The target was toxin HigB-2 from Methanosarcinales.

Target sequence: MVDVKFEAVPEFRKELKKLSKKYRSLNNDFENFQKVLTKTLPNHTSGTFEISGLGANVKTPIYKVKNFRSRDFRGKGCRSGFRIIYAHMQDSEKIIFIEIYHKSNKSNHVVETIKKYFEEI

Starting binder sequence: DEEEEYGRALARMTPEDAFYLRLVWYVYERNRGRVSDAKLRAAIRRFFGDPRSEEGRRFERIARRYLRRFARARAQ

Predicted starting complex, target first:
């Protein structure tokens, strides 16, 4: 049995804190998402896509979750519009959360944040 | 449809049960809605090791209830 370690970059922690003030179930939904990943890895959940186009110097696989369900969105079948970006460090079975946003606030993830932490020289 | 059934069920559950339901949905989707008893037993062993554990039994109870509901919702 492989233990999965979860970490988050400061930008993610800040955005999660901000969003959780508005969306009261988000912290619980995110905690459950992490527990699900501990069971499903190395498989990612459905609606999760590897991000391409990051350049040859980003070698760690980066994923975007597009179908994150949150219990605050009951009238929408819990389809939340949240997007989560994370890295999967397969050698150490570590997940590093990079970004969380709601699609109503911005249209896409920020490549610069990904490169800040995962671009190799 | 089955995604609406999943969303409705998820909205009604405690956070603890919601974890199990999210994992049931993963199994359901990965198997394209065709989850045999053999596949369910394999999932229990994969996720929880011992199917007689409290977690294994709780997962099985939720899975048996909701896999049937998802399949019915898909057929409508």
């Amino acid at each position: 049995m492989v233990d999965v370690k979860f970490e988050a970059v400061p930008e993610f922690r800040k955005e999660l804190k901000k969003l959780s003030k508005k969306y009261r179930s988000l912290n619980n939904d995110f905690e459950n998402f992490q527990k699900v990943l501990t069971k499903t890895l190395p498989n990612h959940t459905s609606g999760t896509f590897e991000i391409s186009g990051l350049g040859a110097n980003v070698k760690t696989p980066i994923y975007k979750v597009k179908n994150f369900r949150s219990r605050d969105f009951r009238g929408k079948g819990c389809r939340s519009g949240f997007r989560i970006i994370y890295a999967h460090m397969q050698d150490s079975e570590k997940i590093i959360f990079i970004e969380i946003y709601h699609k109503s606030n911005k249209s896409n993830h920020v490549v610069e944040t990904i490169k800040k932490y995962f671009e190799e020289i | 449809d089955e995604e609406e059934e999943y969303g409705r069920a998820l909205a009604r559950m405690t956070p603890e049960d919601a974890f199990y339901l999210r994992l049931v949905w993963y199994v359901y989707e990965r198997n394209r809605g065709r989850v045999s008893d053999a596949k369910l037993r394999a999932a229990i062993r994969r996720f929880f090791g011992d199917p007689r554990s409290e977690e294994g039994r709780r997962f099985e109870r939720i899975a048996r209830r909701y896999l049937r509901r998802f399949a019915r919702a898909r057929a409508q």

None of these binders was made or tested, so every structure and every effect on binding is a prediction.

## Mutant 1: positions 4 and 19

With tyrosine in place of Glu4 and lysine in place of Phe19, the binder scored far below the starting design. Glu4, in the binder's first helix, had formed a salt bridge with the target's Arg79, while Phe19, in the second, had rested against the target's Lys35, Val36 and Lys39. The mutant could not be placed reliably. Losing a charge pair and bringing a lysine toward other lysines were both plausible causes.

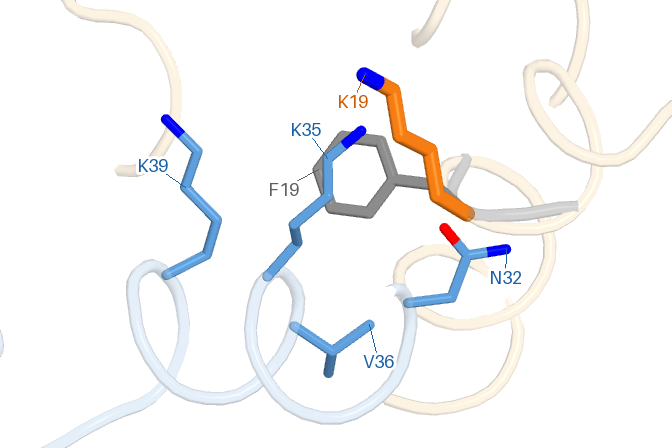
Lysine in place of Phe19, overlaid on the earlier pose near Lys35, Val36 and Lys39, with the old side chain gray, the new one orange and target residues blue. Only one of the repeated predictions is pictured each time, with dashes for its possible hydrogen bonds; the description keeps to bonds found in a majority of the models.

## Mutant 2: positions 7 and 19

Leucine in place of Gly7 and tyrosine in place of Phe19 greatly reduced predicted binding. Gly7, in the first helix, had only grazed the target's Arg69, Gly77 and Cys78. No dependable binding arrangement emerged. Leucine may have crowded that spot, or tyrosine's hydroxyl may have suited the nonpolar patch around the target's Val36 poorly.

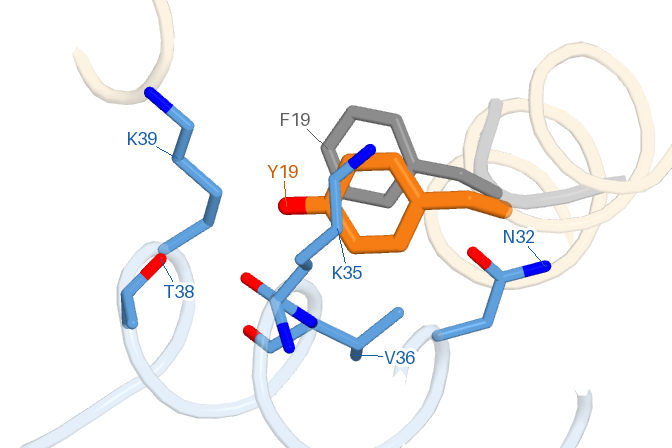
Tyrosine in place of Phe19, overlaid on the earlier pose near the target's Lys35, Val36, Thr38 and Lys39.

## Mutant 3: positions 3 and 48

Lysine in place of Glu3, together with asparagine in place of Phe48, was far inferior by the score. Glu3, in the first helix, had paired with the target's Arg69, and Phe48, in the third, had leaned on its Lys39. The binder now sat differently, with Lys3 making no lasting contact and Asn48 hydrogen bonding to the target's Glu7. The charge reversal, the lost ring or both may have dislodged it.

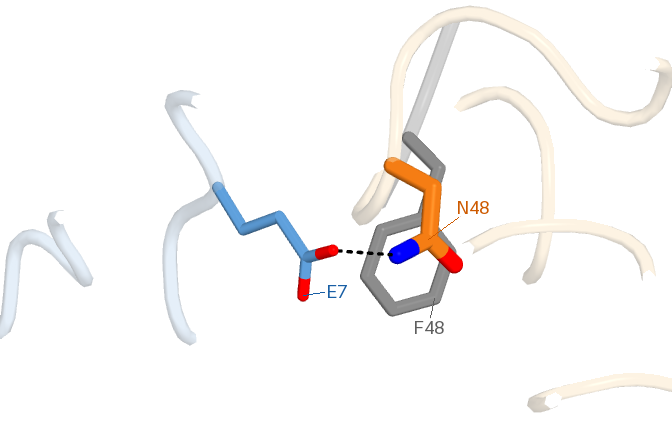
Asparagine in place of Phe48 near the target's Glu7, with the earlier binder overlaid on the mutant.

## Mutant 4: positions 19 and 46

This mutant had tyrosine in place of Phe19 and histidine in place of Arg46, and it scored far below the starting design. From the third helix, Arg46 had hydrogen bonded to the target's Asn43 and Thr40 backbone, a reach that histidine would struggle to match. The mutant's position on the target was uncertain, as it had been with the previous Tyr19 mutant, though neither tested tyrosine alone.

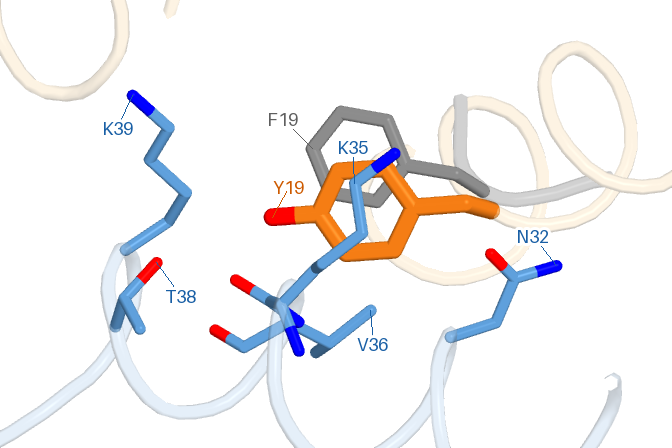
Tyrosine in place of Phe19, superimposed on the earlier pose beside the target's Lys35, Val36 and Lys39.

## Mutant 5: positions 22 and 23

Predicted binding was sharply reduced by glutamine in place of Arg22 and isoleucine in place of Leu23, both in the second helix. Arg22 had linked two parts of the target, through a salt bridge to Asp29 and a hydrogen bond to the Arg69 backbone. The shorter, neutral glutamine merely lay against the target's Val36, while Ile23 kept leucine's contact with Lys39.

The binder's Glu3 also lost its salt bridge, and Leu10 its hydrogen bond to the target's Arg71. New contacts, including one from the binder's Tyr26 to the target's Asn43, apparently did not compensate.

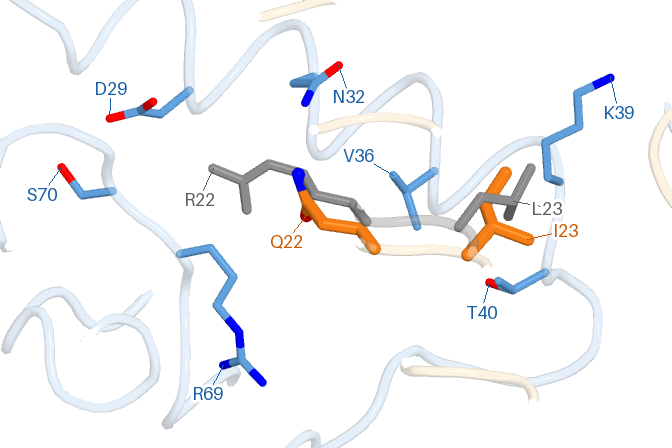
Glutamine in place of Arg22 and isoleucine in place of Leu23, near the target's Asp29, Val36, Lys39 and Arg69.

## Mutant 6: positions 11 and 66

Serine in place of Ala11 and asparagine in place of Tyr66 gave a mutant that scored below the starting design. Ala11, in the first helix, had nestled against the target's Arg74 and hydrogen bonded to it through the backbone, whereas Ser11 only brushed Arg71. Position 66, in the fourth helix, had no persistent target contact either way. The lost Arg74 contact was the visible change, but not necessarily the cause.

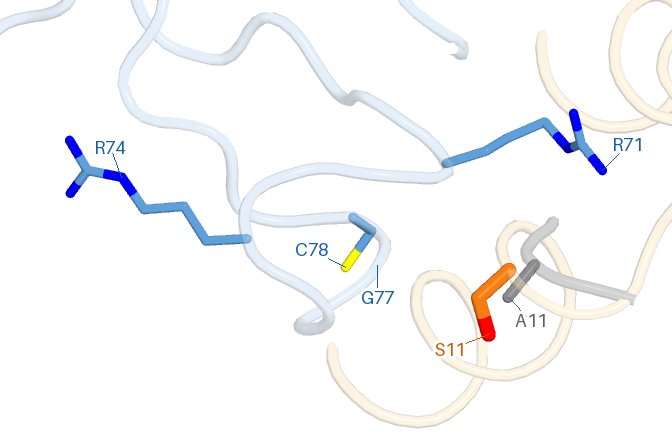
Serine in place of Ala11, near the target's Arg71 and Arg74.

## Mutant 7: positions 6 and 46

Histidine in place of Tyr6 and glutamine in place of Arg46 made the binder far inferior by the score. Tyr6, in the first helix, had lain along the target's Arg69, as aromatic rings often do. In the altered binding arrangement, His6 held no regular contact, and Gln46 only skimmed the target's Arg13. The original contacts at both positions were gone, so either swap could have been responsible.

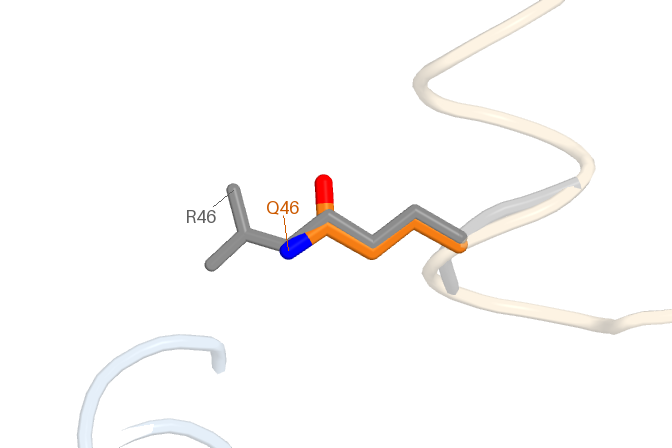
Glutamine in place of Arg46, with the earlier binder overlaid on the mutant and no target residue near enough to draw.

## Mutant 8: positions 7 and 11

With leucine in place of Gly7 and glutamate in place of Ala11, predicted binding was greatly reduced. Both new side chains found partners on the target: Leu7 pressed against Arg69, and Glu11 formed a salt bridge with Arg74. However, the binder's Tyr6 lost the target's Arg69, and Leu10 lost Cys78. The added bulk seemed to displace existing contacts, so even a sensible charge pair did not guarantee a gain.

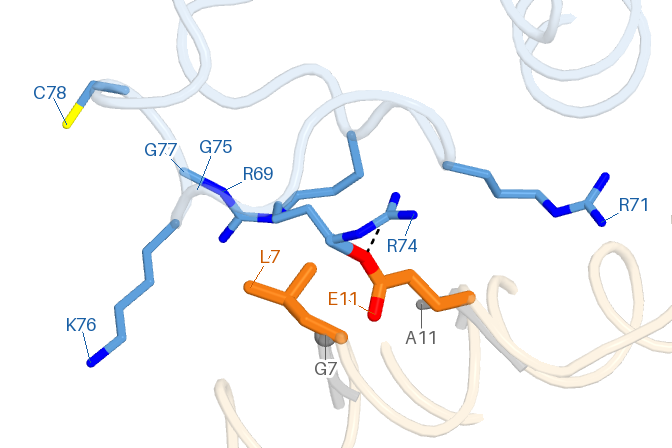
Leucine in place of Gly7 and glutamate in place of Ala11, near the target's Arg69, Arg74 and Cys78.

## Mutant 9: positions 3 and 22

Methionine in place of Glu3 and glutamine in place of Arg22 scored below the starting design. Both salt bridges gave way to simple packing, Met3 against the target's Cys78 and Gln22 against its Val36. The binder's Pro15 and Tyr26 gained contacts, but Leu10 again lost its backbone hydrogen bond to the target's Arg71. That loss in both Gln22 mutants suggested that Arg22 helped hold this target loop in position.

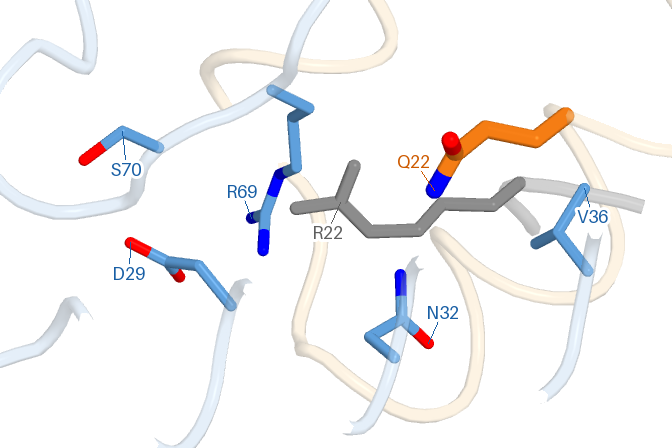
Glutamine in place of Arg22, near the target's Asp29, Val36 and Arg69.

## Mutant 10: positions 3 and 47

A mutant carrying lysine in place of Glu3 and valine in place of Phe47 was far inferior by the score. Phe47, in the third helix, had held the target's Lys39 through both packing and a backbone hydrogen bond. No trustworthy complex was obtained. Valine offered less surface to cover a long lysine side chain, and Lys3 may have been repelled by the target's Arg69.

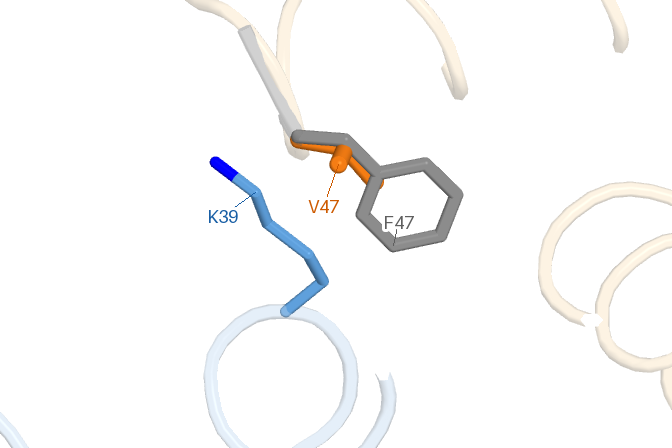
Valine in place of Phe47, overlaid on the earlier pose beside the target's Lys39.

## Mutant 11: positions 4 and 19

Asparagine in place of Glu4 and leucine in place of Phe19 caused a large reduction in predicted binding. Neutral Asn4 lost the salt bridge to the target's Arg79 and hardly reached Gly77. Leu19 kept the target's Lys35 but not Val36 or Lys39. The binder's Leu23 picked up Val36, while Phe48 lost Lys39. Leucine appeared too small to replace the ring, although the missing charge may also have mattered.

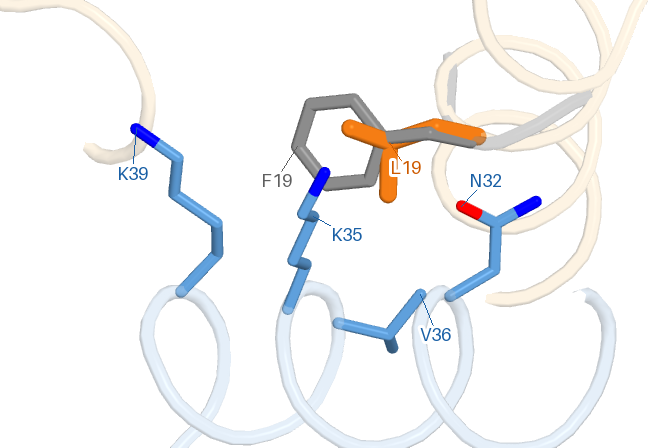
Leucine in place of Phe19, near the target's Lys35, Val36 and Lys39.

## Mutant 12: positions 30 and 47

With threonine in place of Arg30 and tyrosine in place of Phe47, the binder scored below the starting design. Arg30, in the second helix, had only glanced off the target's Asn43, and Thr30 made no sustained contact. Tyr47 preserved phenylalanine's hold on the target's Lys39. The losses lay elsewhere: the binder's Arg46 gave up its hydrogen bonds, and Leu10 left the target's Cys78. The extra hydroxyl may have disturbed neighboring Arg46.

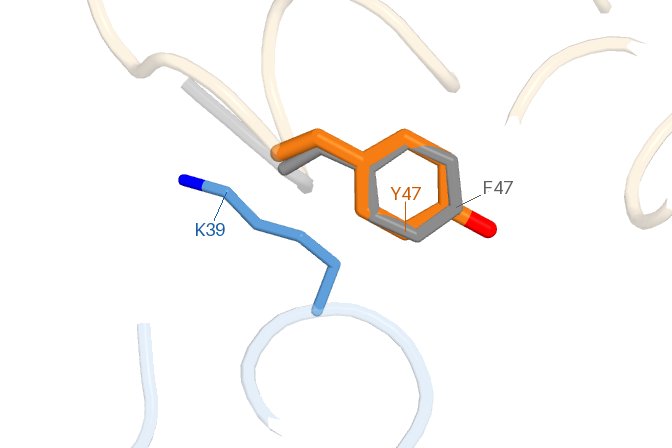
Tyrosine in place of Phe47, beside the target's Lys39.

## Mutant 13: positions 12 and 26

Valine in place of Arg12 and aspartate in place of Tyr26 reduced predicted binding. Position 12, in the first helix, engaged the target in neither form. Tyr26, in the second, had covered the target's Thr40 and Thr45, whereas Asp26 hydrogen bonded to the Ser46 backbone. The binder's Glu29 and Arg30 gained contacts, but Arg46 lost the target's Asn43. Small polar contacts were perhaps a poor trade for a broad ring.

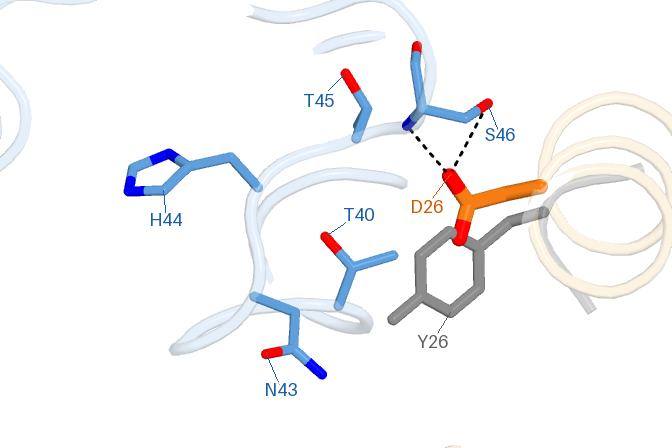
Aspartate in place of Tyr26, near the target's Thr40, Thr45 and Ser46.

## Mutant 14: positions 11 and 30

Serine in place of Ala11, this time with alanine in place of Arg30, scored above the starting design. Ser11 again traded the target's Arg74 for a faint touch on Arg71, Ala30 made no lasting contact, and the binder's Leu10 lost the target's Cys78. These contacts did not explain the gain. Alanine favors helices, and removing an arginine might have eased repulsion from this basic surface, but neither swap was tested alone. Both were carried forward in the best design so far.

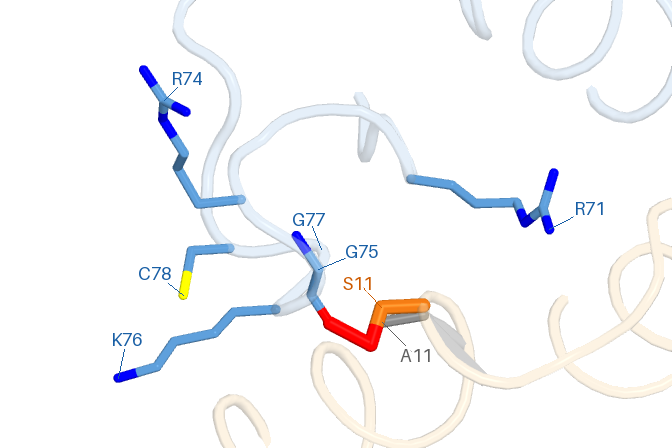
Serine in place of Ala11, beside the target's loop from Arg71 to Cys78.

## Mutant 15: positions 3 and 26

Leucine in place of Glu3 and phenylalanine in place of Tyr26 were far inferior by the score to the best design so far. In that design, Glu3 had formed salt bridges with the target's Arg69 and Arg79, whereas Leu3 simply rested on Arg69. Phe26 kept the target's Thr40 but exchanged Thr45 for Asn43. The lost charge seemed the larger chemical change, though the missing hydroxyl could have contributed.

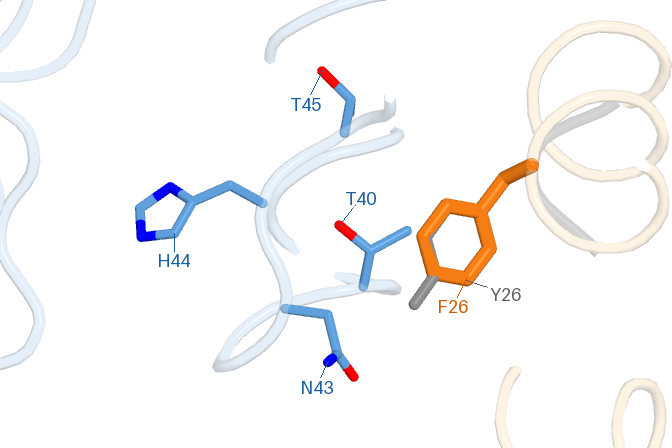
Phenylalanine in place of Tyr26, near the target's Thr40, Asn43 and Thr45.

## Mutant 16: positions 10 and 46

Tyrosine in place of Leu10 and tyrosine in place of Arg46 scored far below the best design so far. In the first helix, Tyr10 retained leucine's contacts with the target's Arg69 and Arg71 and added Ser70, while neighboring Ser11 also gained contacts. Tyr46, however, lost arginine's hydrogen bonds and only skirted the target's Lys39, Thr40 and Leu41. The binder's Glu3 and Arg22 lost their salt bridges to the target's Arg69 and Asp29, respectively. Extra packing had apparently come at the expense of polar anchors.

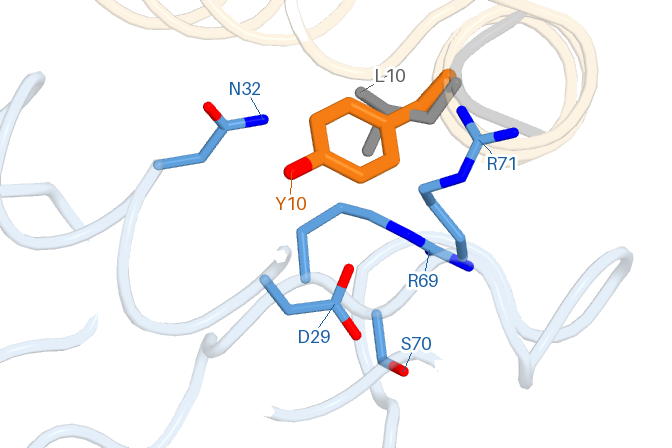
Tyrosine in place of Leu10, near the target's Arg69, Ser70 and Arg71.

## Mutant 17: positions 15 and 66

With histidine in place of Pro15 and asparagine in place of Tyr66, predicted binding was improved over the best design so far. Pro15, in the second helix, had touched the target's Asn28 and hydrogen bonded to Asn32 through its backbone. His15 kept both and added hydrogen bonds to the target's Glu31 and Asn32, which proline's side chain cannot form. The binder's Leu10 regained the target's Cys78 but left Arg69.

Asn66 remained out of steady contact, making histidine the likelier, though unproven, source of the gain. Both swaps were kept.

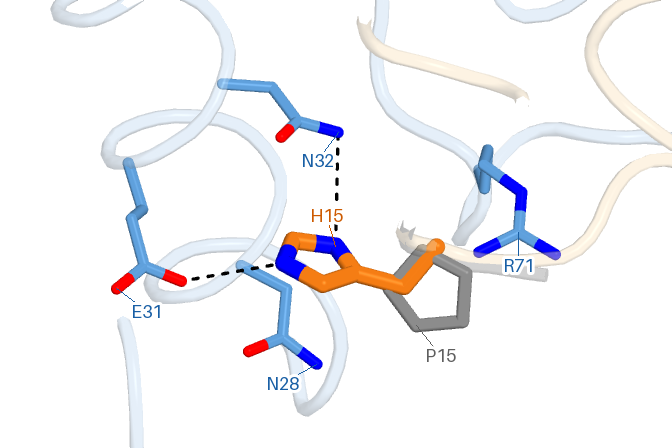
Histidine in place of Pro15, near the target's Asn28, Glu31 and Asn32.

## What the predictions favored

Mutant 17 was the best overall, scoring far above the starting design with a confidently modelled interface. It carried Ser11, His15, Ala30 and Asn66. Ser11, now resting against the target's Arg74, and Asn66 had scored below the start as a pair, so their value may have depended on context.

Final binder sequence: DEEEEYGRALSRMTHEDAFYLRLVWYVYEANRGRVSDAKLRAAIRRFFGDPRSEEGRRFERIARRNLRRFARARAQ

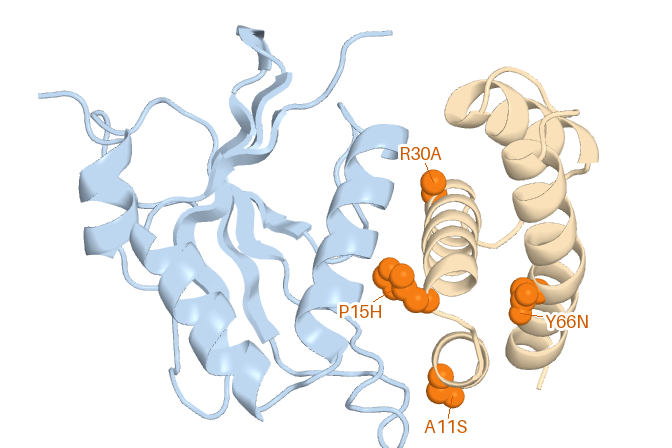
The final complex, with the target pale blue, the binder pale orange and side chains that differ from the start as orange spheres.

Since every mutant combined two swaps, individual preferences remained inferences. The predictions favored nonpolar side chains against the target's Lys35, Val36 and Lys39, supplied by the binder's Phe19, Leu23, Phe47 and Phe48, with Tyr26 covering the target's Thr40 and Thr45. The target's Arg69 to Arg79 stretch suited acidic residues at binder positions 3 and 4, along with Tyr6, Leu10 and small residues at 7 and 11.

Polar anchors completed the interface: the binder's Arg22 for the target's Asp29 and Arg69 backbone, Arg46 for its Thr40 and Asn43, Glu29 for its Ser46, and His15 for its Glu31 and Asn32. The predictions argued against replacing Phe19, removing the charge at 3, 4, 22 or 46, crowding position 7, or gaining a new contact at the cost of established ones.